# Designing a minibinder against Htaa from Rhodococcus koreensis

The target is the Htaa protein of Rhodococcus koreensis, possibly a single domain of it.

Target sequence: MDAGAGLHWAFRESFREYVTAIDDGRIDRRQVDLDAMGRFVFRRSGRSSRSLWVFEGRVDFWAHFGVLNFSLYDVCIEFGPRPCISVGPQTREKERVVLAELEEVAAQVPGTHEFTAMLTADGARVLGGVYSVGDPLERLTVSPVGCSLSRD

Starting binder: SREAIRDGIPFVNALMKQKFIEKFGEESEEIFEGKDIDDFTDEEIEAISKKDPEFAELFKKLKKEMKKLKKKLQ

Co-folded model of the target and the binder:
Amino acid sequence: MDAGAGLHWAFRESFREYVTAIDDGRIDRRQVDLDAMGRFVFRRSGRSSRSLWVFEGRVDFWAHFGVLNFSLYDVCIEFGPRPCISVGPQTREKERVVLAELEEVAAQVPGTHEFTAMLTADGARVLGGVYSVGDPLERLTVSPVGCSLSRD
Amino acid sequence: SREAIRDGIPFVNALMKQKFIEKFGEESEEIFEGKDIDDFTDEEIEAISKKDPEFAELFKKLKKEMKKLKKKLQ
Repeated sequence: MDAGAGLHWAFRESFREYVTAIDDGRIDRRQVDLDAMGRFVFRRSGRSSRSLWVFEGRVDFWAHFGVLNFSLYDVCIEFGPRPCISVGPQTREKERVVLAELEEVAAQVPGTHEFTAMLTADGARVLGGVYSVGDPLERLTVSPVGCSLSRD
Repeated sequence: SREAIRDGIPFVNALMKQKFIEKFGEESEEIFEGKDIDDFTDEEIEAISKKDPEFAELFKKLKKEMKKLKKKLQ
């Protein structure tokens, strides 16, 4: 539990609600916990470095006979002049997808990192182009020590 | 919730439009402009079936499902 930092991220609440409202809708988690607020918790990988945080686990969203098919996996946060969060290639994609640009904000819990997230053009595209570039995703929290909120 | 369904319907329409364009080419985009999945007529779906019957069956299933979802919104 306290082996490393975790990413707490709901992604987008309305998207999650939609998928669960569909008859064949599923949200499958593999090596991803839920925290007390219902956010996905991705554990930090030992492959992380100072400028690149790599997270383990996978969340698959499925609905409408596979027409809706999106996955959060191989999640990475890249630091630098334009911090961003990216995921592994989606169905029929050959490249990683940079989902959102991040902006660090003041953390409420000492020792954590908090970010606002704004959808990129690539992120909007893989989500069907319904959302606009710059639309907000849910706020991210990254803990450098196994998230204390998950120790319930 | 009704709000999640209302907001999700445009998302599914956009995904199906992308699949349609991937299947039939960019010039097919105009066929989908201004339409939801459930607005397609039997004649239009038959035209799809002549080109790709399996895709047309998916289209029919989704059309029925979208109609059900919209009825929940009244």

All structures and changes in binding described here are computed predictions, and none has been checked by measurement.

## The binder's first and fourth helices

Q: In the binder's first helix, A4 rests against target E17, I5 lies on target A21, and E22 forms a salt bridge with target R92. What do A4V, I5K and E22D do together?

A: They bring a large predicted loss, and the starting design remains the parent sequence. The complex cannot be modelled reliably, so no single substitution can be blamed.

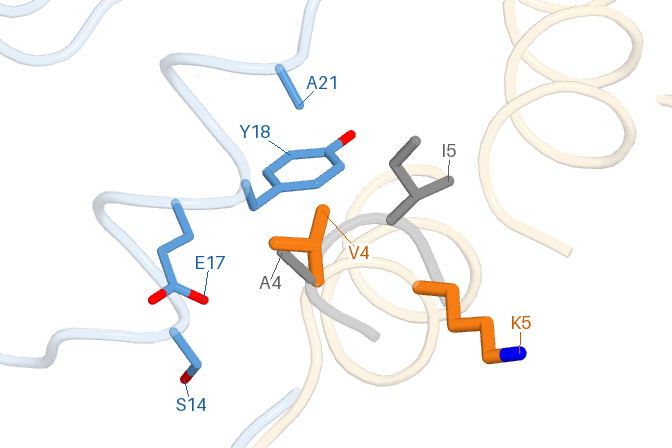
A4V and I5K near target S14, E17, Y18 and A21, with old side chains gray, new ones orange and target residues blue. Only one of the repeated predictions is pictured each time, with dashes for its possible hydrogen bonds; the description keeps to bonds found in a majority of the models.

Q: Binder L58, in the fourth helix, sits against target F65 and V67. How does L58H fare?

A: The mutant is a poorer predicted binder and is dropped. Histidine only grazes F65 and loses V67, suggesting that its polar ring suits this greasy patch less well than leucine.

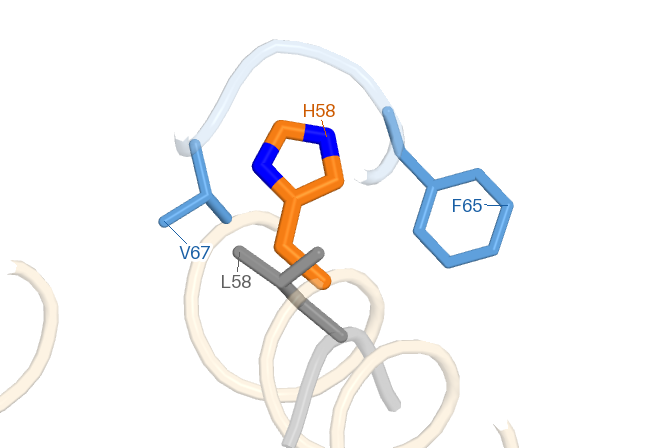
L58H with target F65 and V67.

Q: Binder G8, in the first helix, just brushes target Y18. What happens with G8F?

A: Predicted binding hardly moves, so glycine stays. The new ring meets target S14, F15, Y18 and Y131, but the added contact brings no evident benefit.

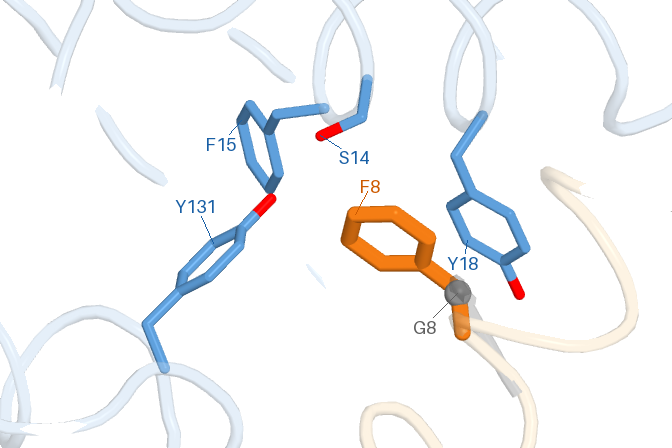
G8F with target S14, F15, Y18 and Y131.

Q: What about A4Q, which lengthens the binder side chain resting on target E17?

A: This is a predicted loss, and alanine is kept. Glutamine hydrogen-bonds to E17 and also reaches target Y18, which leaves the loss unexplained by the contacts.

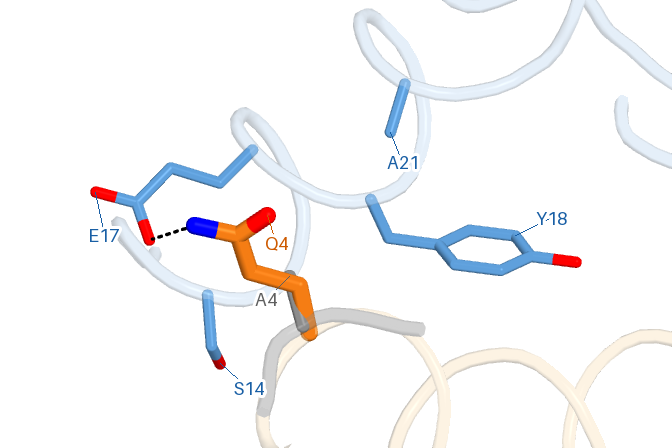
A4Q with target S14, E17, Y18 and A21.

## Around the target's H64 loop

Q: Binder E65, in the fourth helix, hydrogen-bonds to target H64 and leans on H64 and F65, close to the like charges of target D23 and D24. What does E65L do?

A: A large predicted loss follows, and the mutant is discarded. No dependable bound structure emerges. Leucine removes the charge but cannot hydrogen-bond through its side chain, which may be the greater cost.

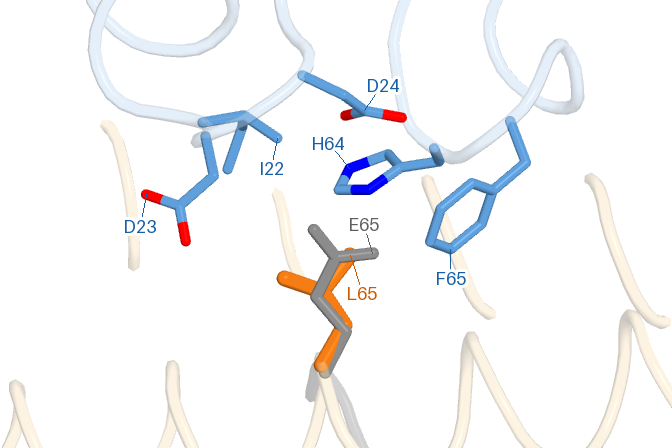
E65L with target I22, D23, D24, H64 and F65.

Q: Binder A14 skims target G128 and V130, L15 nestles against target V67, L68 and G128, and L58 covers target F65 and V67. How do A14V, L15M and L58Y fare together?

A: They make a far poorer predicted binder and are not kept. Its placement on the target is uncertain. Crowding is plausible, though the substitutions cannot be judged separately.

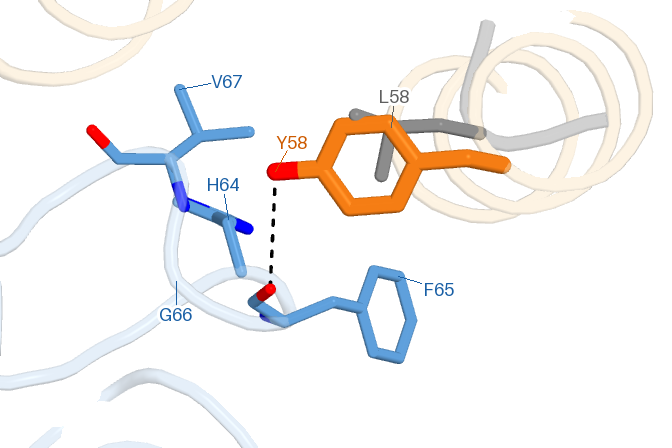
L58Y with target H64, F65, G66 and V67.

Q: Binder L62 lies against target H64 and V67. What comes of L62Q?

A: The predicted loss is large, so leucine stays. The model finds no convincing way to seat this mutant, probably because a polar amide is costly to bury against V67.

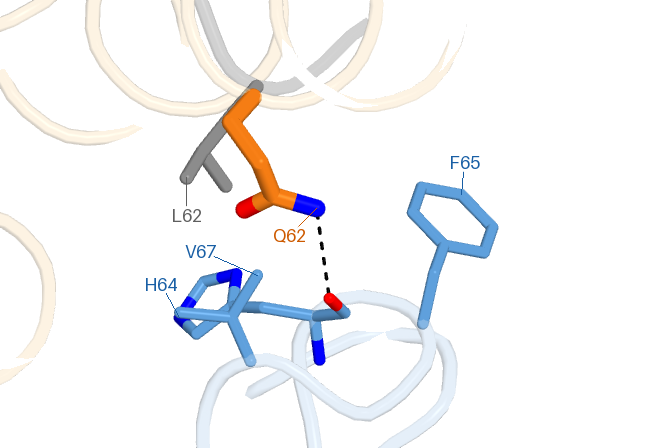
L62Q with target H64, F65 and V67.

Q: And E65Q, which replaces the binder's acid beside target D23, D24, H64 and F65 with an amide?

A: This is a predicted gain, and the mutant becomes the parent sequence. Glutamine keeps the hydrogen bond to H64 and the contact with H64 and F65, and adds a hydrogen bond to D24. It likely helps by removing repulsion while offering the acid a hydrogen-bond donor.

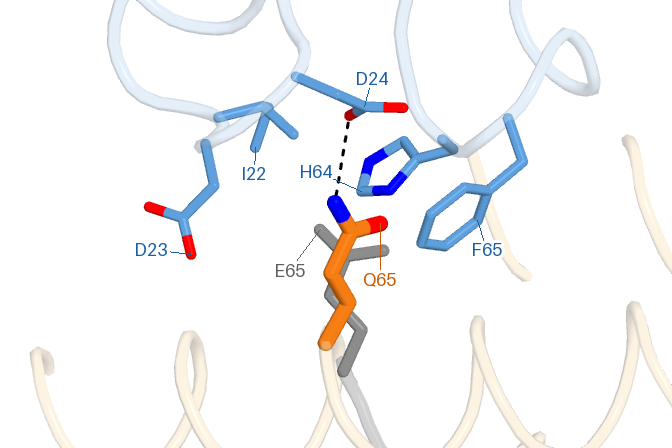
E65Q with target I22, D23, D24, H64 and F65.

## Along both contact helices

Q: Binder I5 touches target A21. What does I5K do on its own?

A: It gives a poorer predicted binder and is set aside. Lysine finds no lasting partner. Although binder L62 picks up target F65, the V12 contact with target Y18, the E22 salt bridge to target R92 and Q65's packing against target H64 disappear. The cost may come from this wider shift.

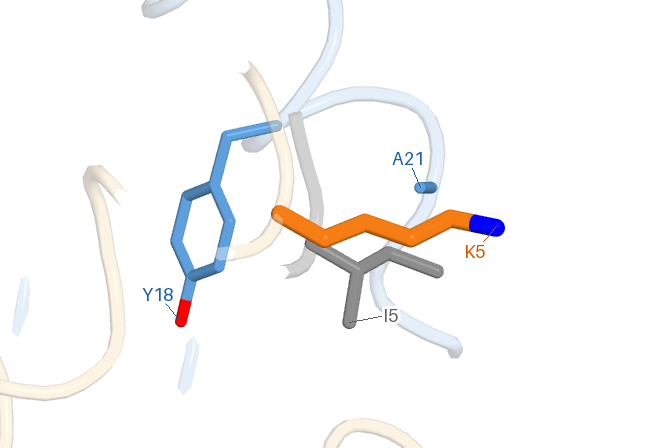
I5K with target Y18 and A21.

Q: Binder D7, in the first helix, has no consistent contact with the target. How does D7L fare?

A: Predicted binding is about the same, and the parent sequence stands. Leucine only brushes target V130, apparently burying too little to matter.

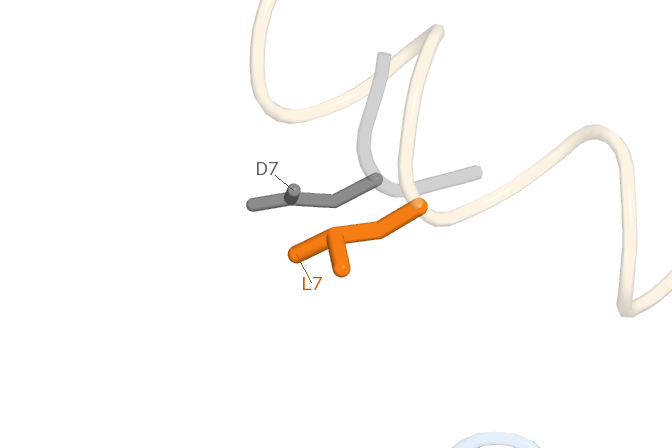
D7L, with no target residue near enough to be drawn.

Q: Binder L15 contacts target V67, L68 and G128, K61 lies along target F65, and K68 forms a salt bridge with target D23. What follows from L15I, K61H and K68R?

A: The result is a predicted loss, and none is retained. I15 trades G128 for target H64, H61 adds a hydrogen bond to H64, and R68 keeps the salt bridge. The binder's N-terminal end gains contact with target S14 and E17, but I5 leaves A21, and binder F11 leaves target L68 and L127. Poorer seating of F11 could be responsible, though no substitution is isolated.

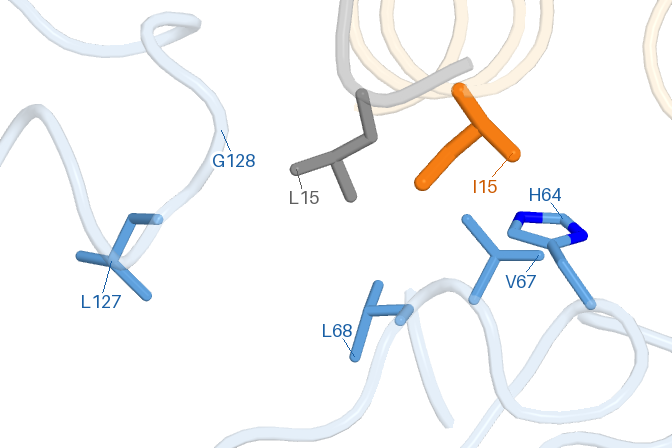
L15I with target H64, V67, L68, L127 and G128.

Q: Binder Q18 lightly touches target R125 and G128, L62 rests on target H64, and K68 pairs with target D23. What about Q18R, L62I and K68W?

A: This mutant is a poorer predicted binder and goes no further. R18 hydrogen-bonds to the backbone of R125, and I62 extends to target F65 and V67, but W68 has no stable partner. The lost salt bridge may outweigh the new contacts, although any of the substitutions could contribute.

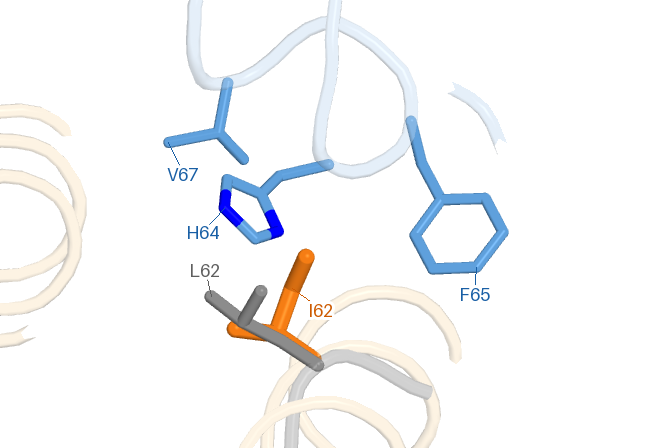
L62I with target H64, F65 and V67.

Q: Binder K61 lies along target F65. What does K61R do?

A: Predicted binding is essentially unchanged, so lysine stays. Arginine meets the same ring, presumably offering a similar hydrocarbon stem.

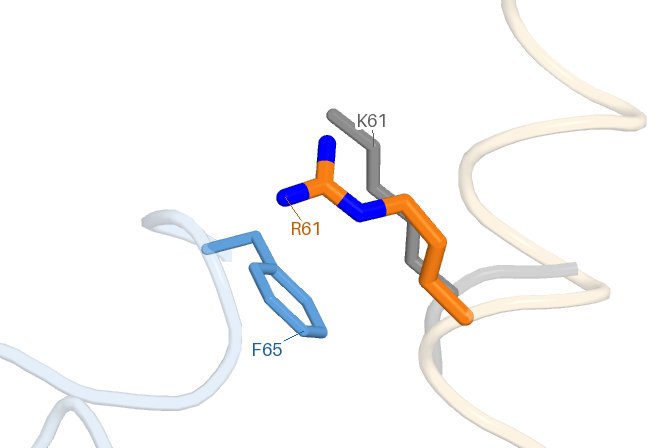
K61R with target F65.

Q: Binder P10, in the first helix, grazes target V130. How does P10Y fare?

A: There is no clear predicted gain or loss, and it is not adopted. Tyrosine settles onto V130, while binder F11 gains target Y18 and L62 gains target F65. However, I5, F11 and V12 lose target A21, L68 and Y18 respectively, so the changes may cancel.

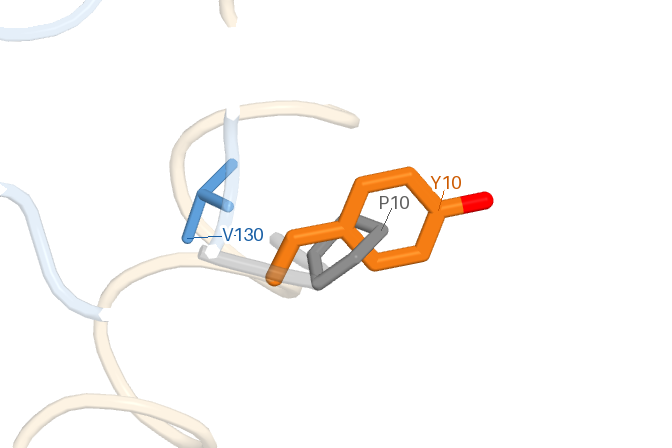
P10Y with target V130.

Q: What if the binder's lysine on target F65 loses its charge, with K61L?

A: The prediction stays level, and the parent sequence is unchanged. Leucine keeps the F65 contact, and binder L62 joins it. Since lysine, arginine and leucine serve about equally, this position seems to need nonpolar surface more than charge.

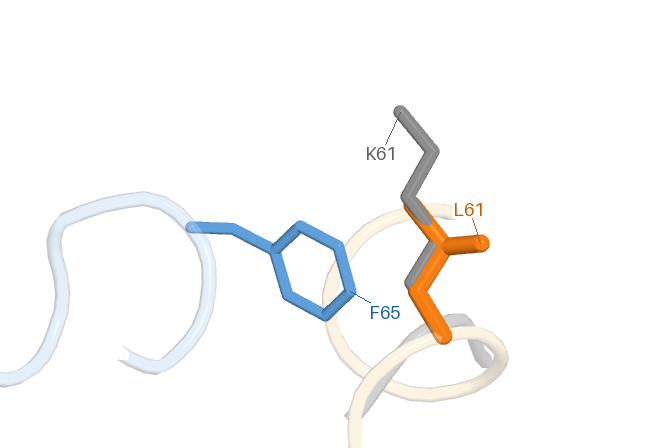
K61L with target F65.

Q: Binder P10 skims target V130, while I21 and, in the second helix, E26 make no regular target contact. What do P10K, I21V and E26P do together?

A: They yield a better predicted binder, which becomes the parent sequence. K10 lies against V130, while V21 and P26 remain off the interface. Binder A4, D7 and F11 now meet target Y18, as I5, F11 and V12 lose target A21, L68 and Y18 respectively. The first helix appears to have resettled, but P10Y caused some of the same shifts without benefit, and no one substitution can take the credit.

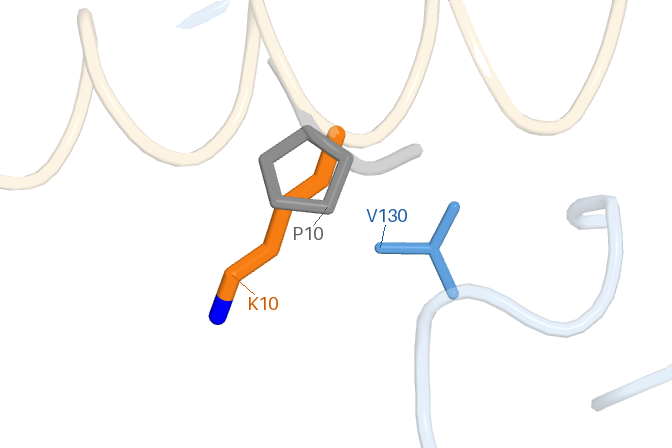
P10K with target V130.

## Between target D24 and H64

Q: Binder Q65 hydrogen-bonds to target D24 and H64 and touches target F65. How does Q65L fare in this parent sequence?

A: It is a large predicted loss, and glutamine stays. Leucine contacts target I22 and H64 but forms neither hydrogen bond. Binder K68 loses its salt bridge to target D23, and D7 leaves target Y18; new salt bridges from binder E3 and D7 to target R12 do not compensate. As with E65L, the missing polar group is the likely cause.

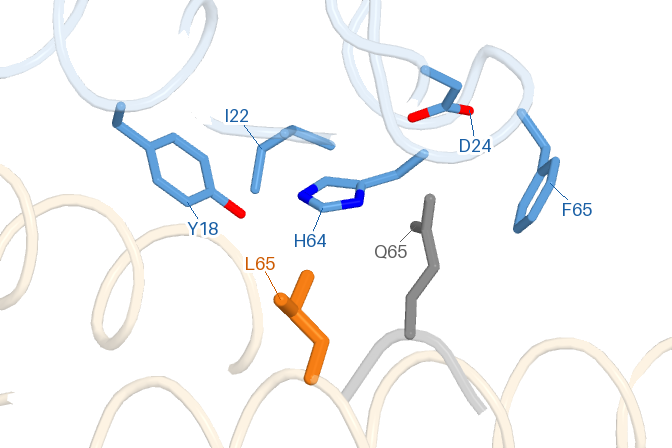
Q65L with target Y18, I22, D24, H64 and F65.

Q: What about Q65K, which puts a positive charge on that binder position, near the target's acids?

A: The mutant is a far poorer predicted binder and is rejected. It yields no trustworthy complex to inspect. Lysine cannot accept a hydrogen bond as glutamate and glutamine can, so the fit to target H64 may matter more than opposite charge.

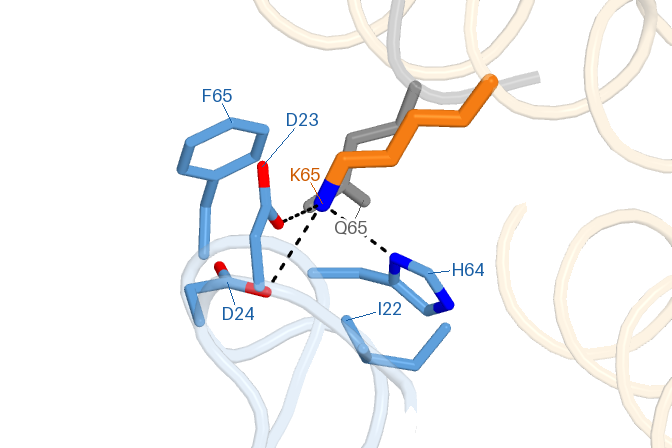
Q65K with target I22, D23, D24, H64 and F65.

## The first helix beside target Y18

Q: Binder D7 now rests against target Y18. What does D7L do here?

A: It produces a predicted gain and is carried forward. Leucine fits against target S14, Y18 and Y131. Binder Q18 gains a hydrogen bond to the backbone of target R125, while A4 leaves Y18 and L58 leaves target F65. The same substitution made little difference earlier, so it probably helps because position 7 now faces aromatic surface, which suits leucine better than aspartate.

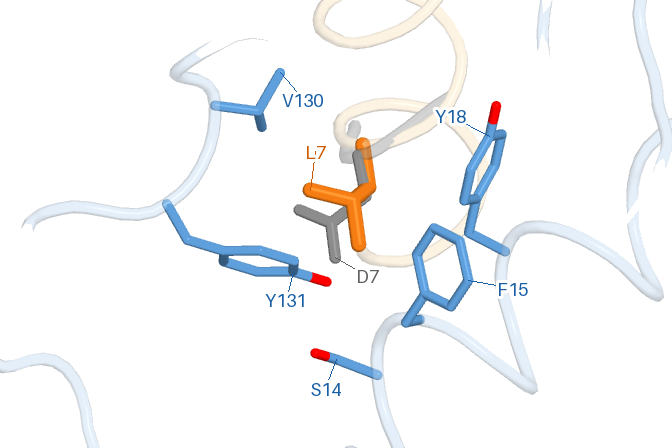
D7L with target S14, F15, Y18, V130 and Y131.

## What this target wants

That mutant is the best design overall. It carries D7L, P10K, I21V, E26P and E65Q, is a far better predicted binder than the start, and has a confidently modelled interface.

Final binder: SREAIRLGIKFVNALMKQKFVEKFGPESEEIFEGKDIDDFTDEEIEAISKKDPEFAELFKKLKKQMKKLKKKLQ

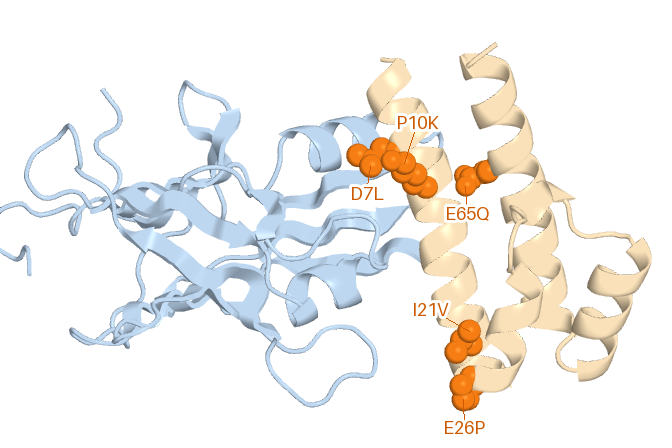
The final complex, with the target pale blue, the binder pale orange and side chains that differ from the start as orange spheres.

On the binder's first helix, the predictions favor a hydrophobic face. F11, never substituted, lies among target F15, Y18, L127, V130 and Y131, and L15 covers target V67 and L68. Leucine at position 7 helps once it can reach target Y18 and Y131. Alanine is preferred to glutamine at position 4, and isoleucine to lysine at position 5.

On the fourth helix, they favor leucines at 58 and 62 against the target's H64, F65 and V67 patch, while position 61 accepts lysine, arginine or leucine. Position 65 does best with glutamine, a neutral hydrogen-bonding partner for target D24 and H64. A positive residue at 68 pairs with target D23, though its value is not isolated.

The predictions argue against histidine at 58, glutamine at 62, and leucine or lysine at 65. Extra contact alone, as with G8F or A4Q, does not ensure a predicted gain, and a neutral substitution can be worth revisiting after its surroundings change.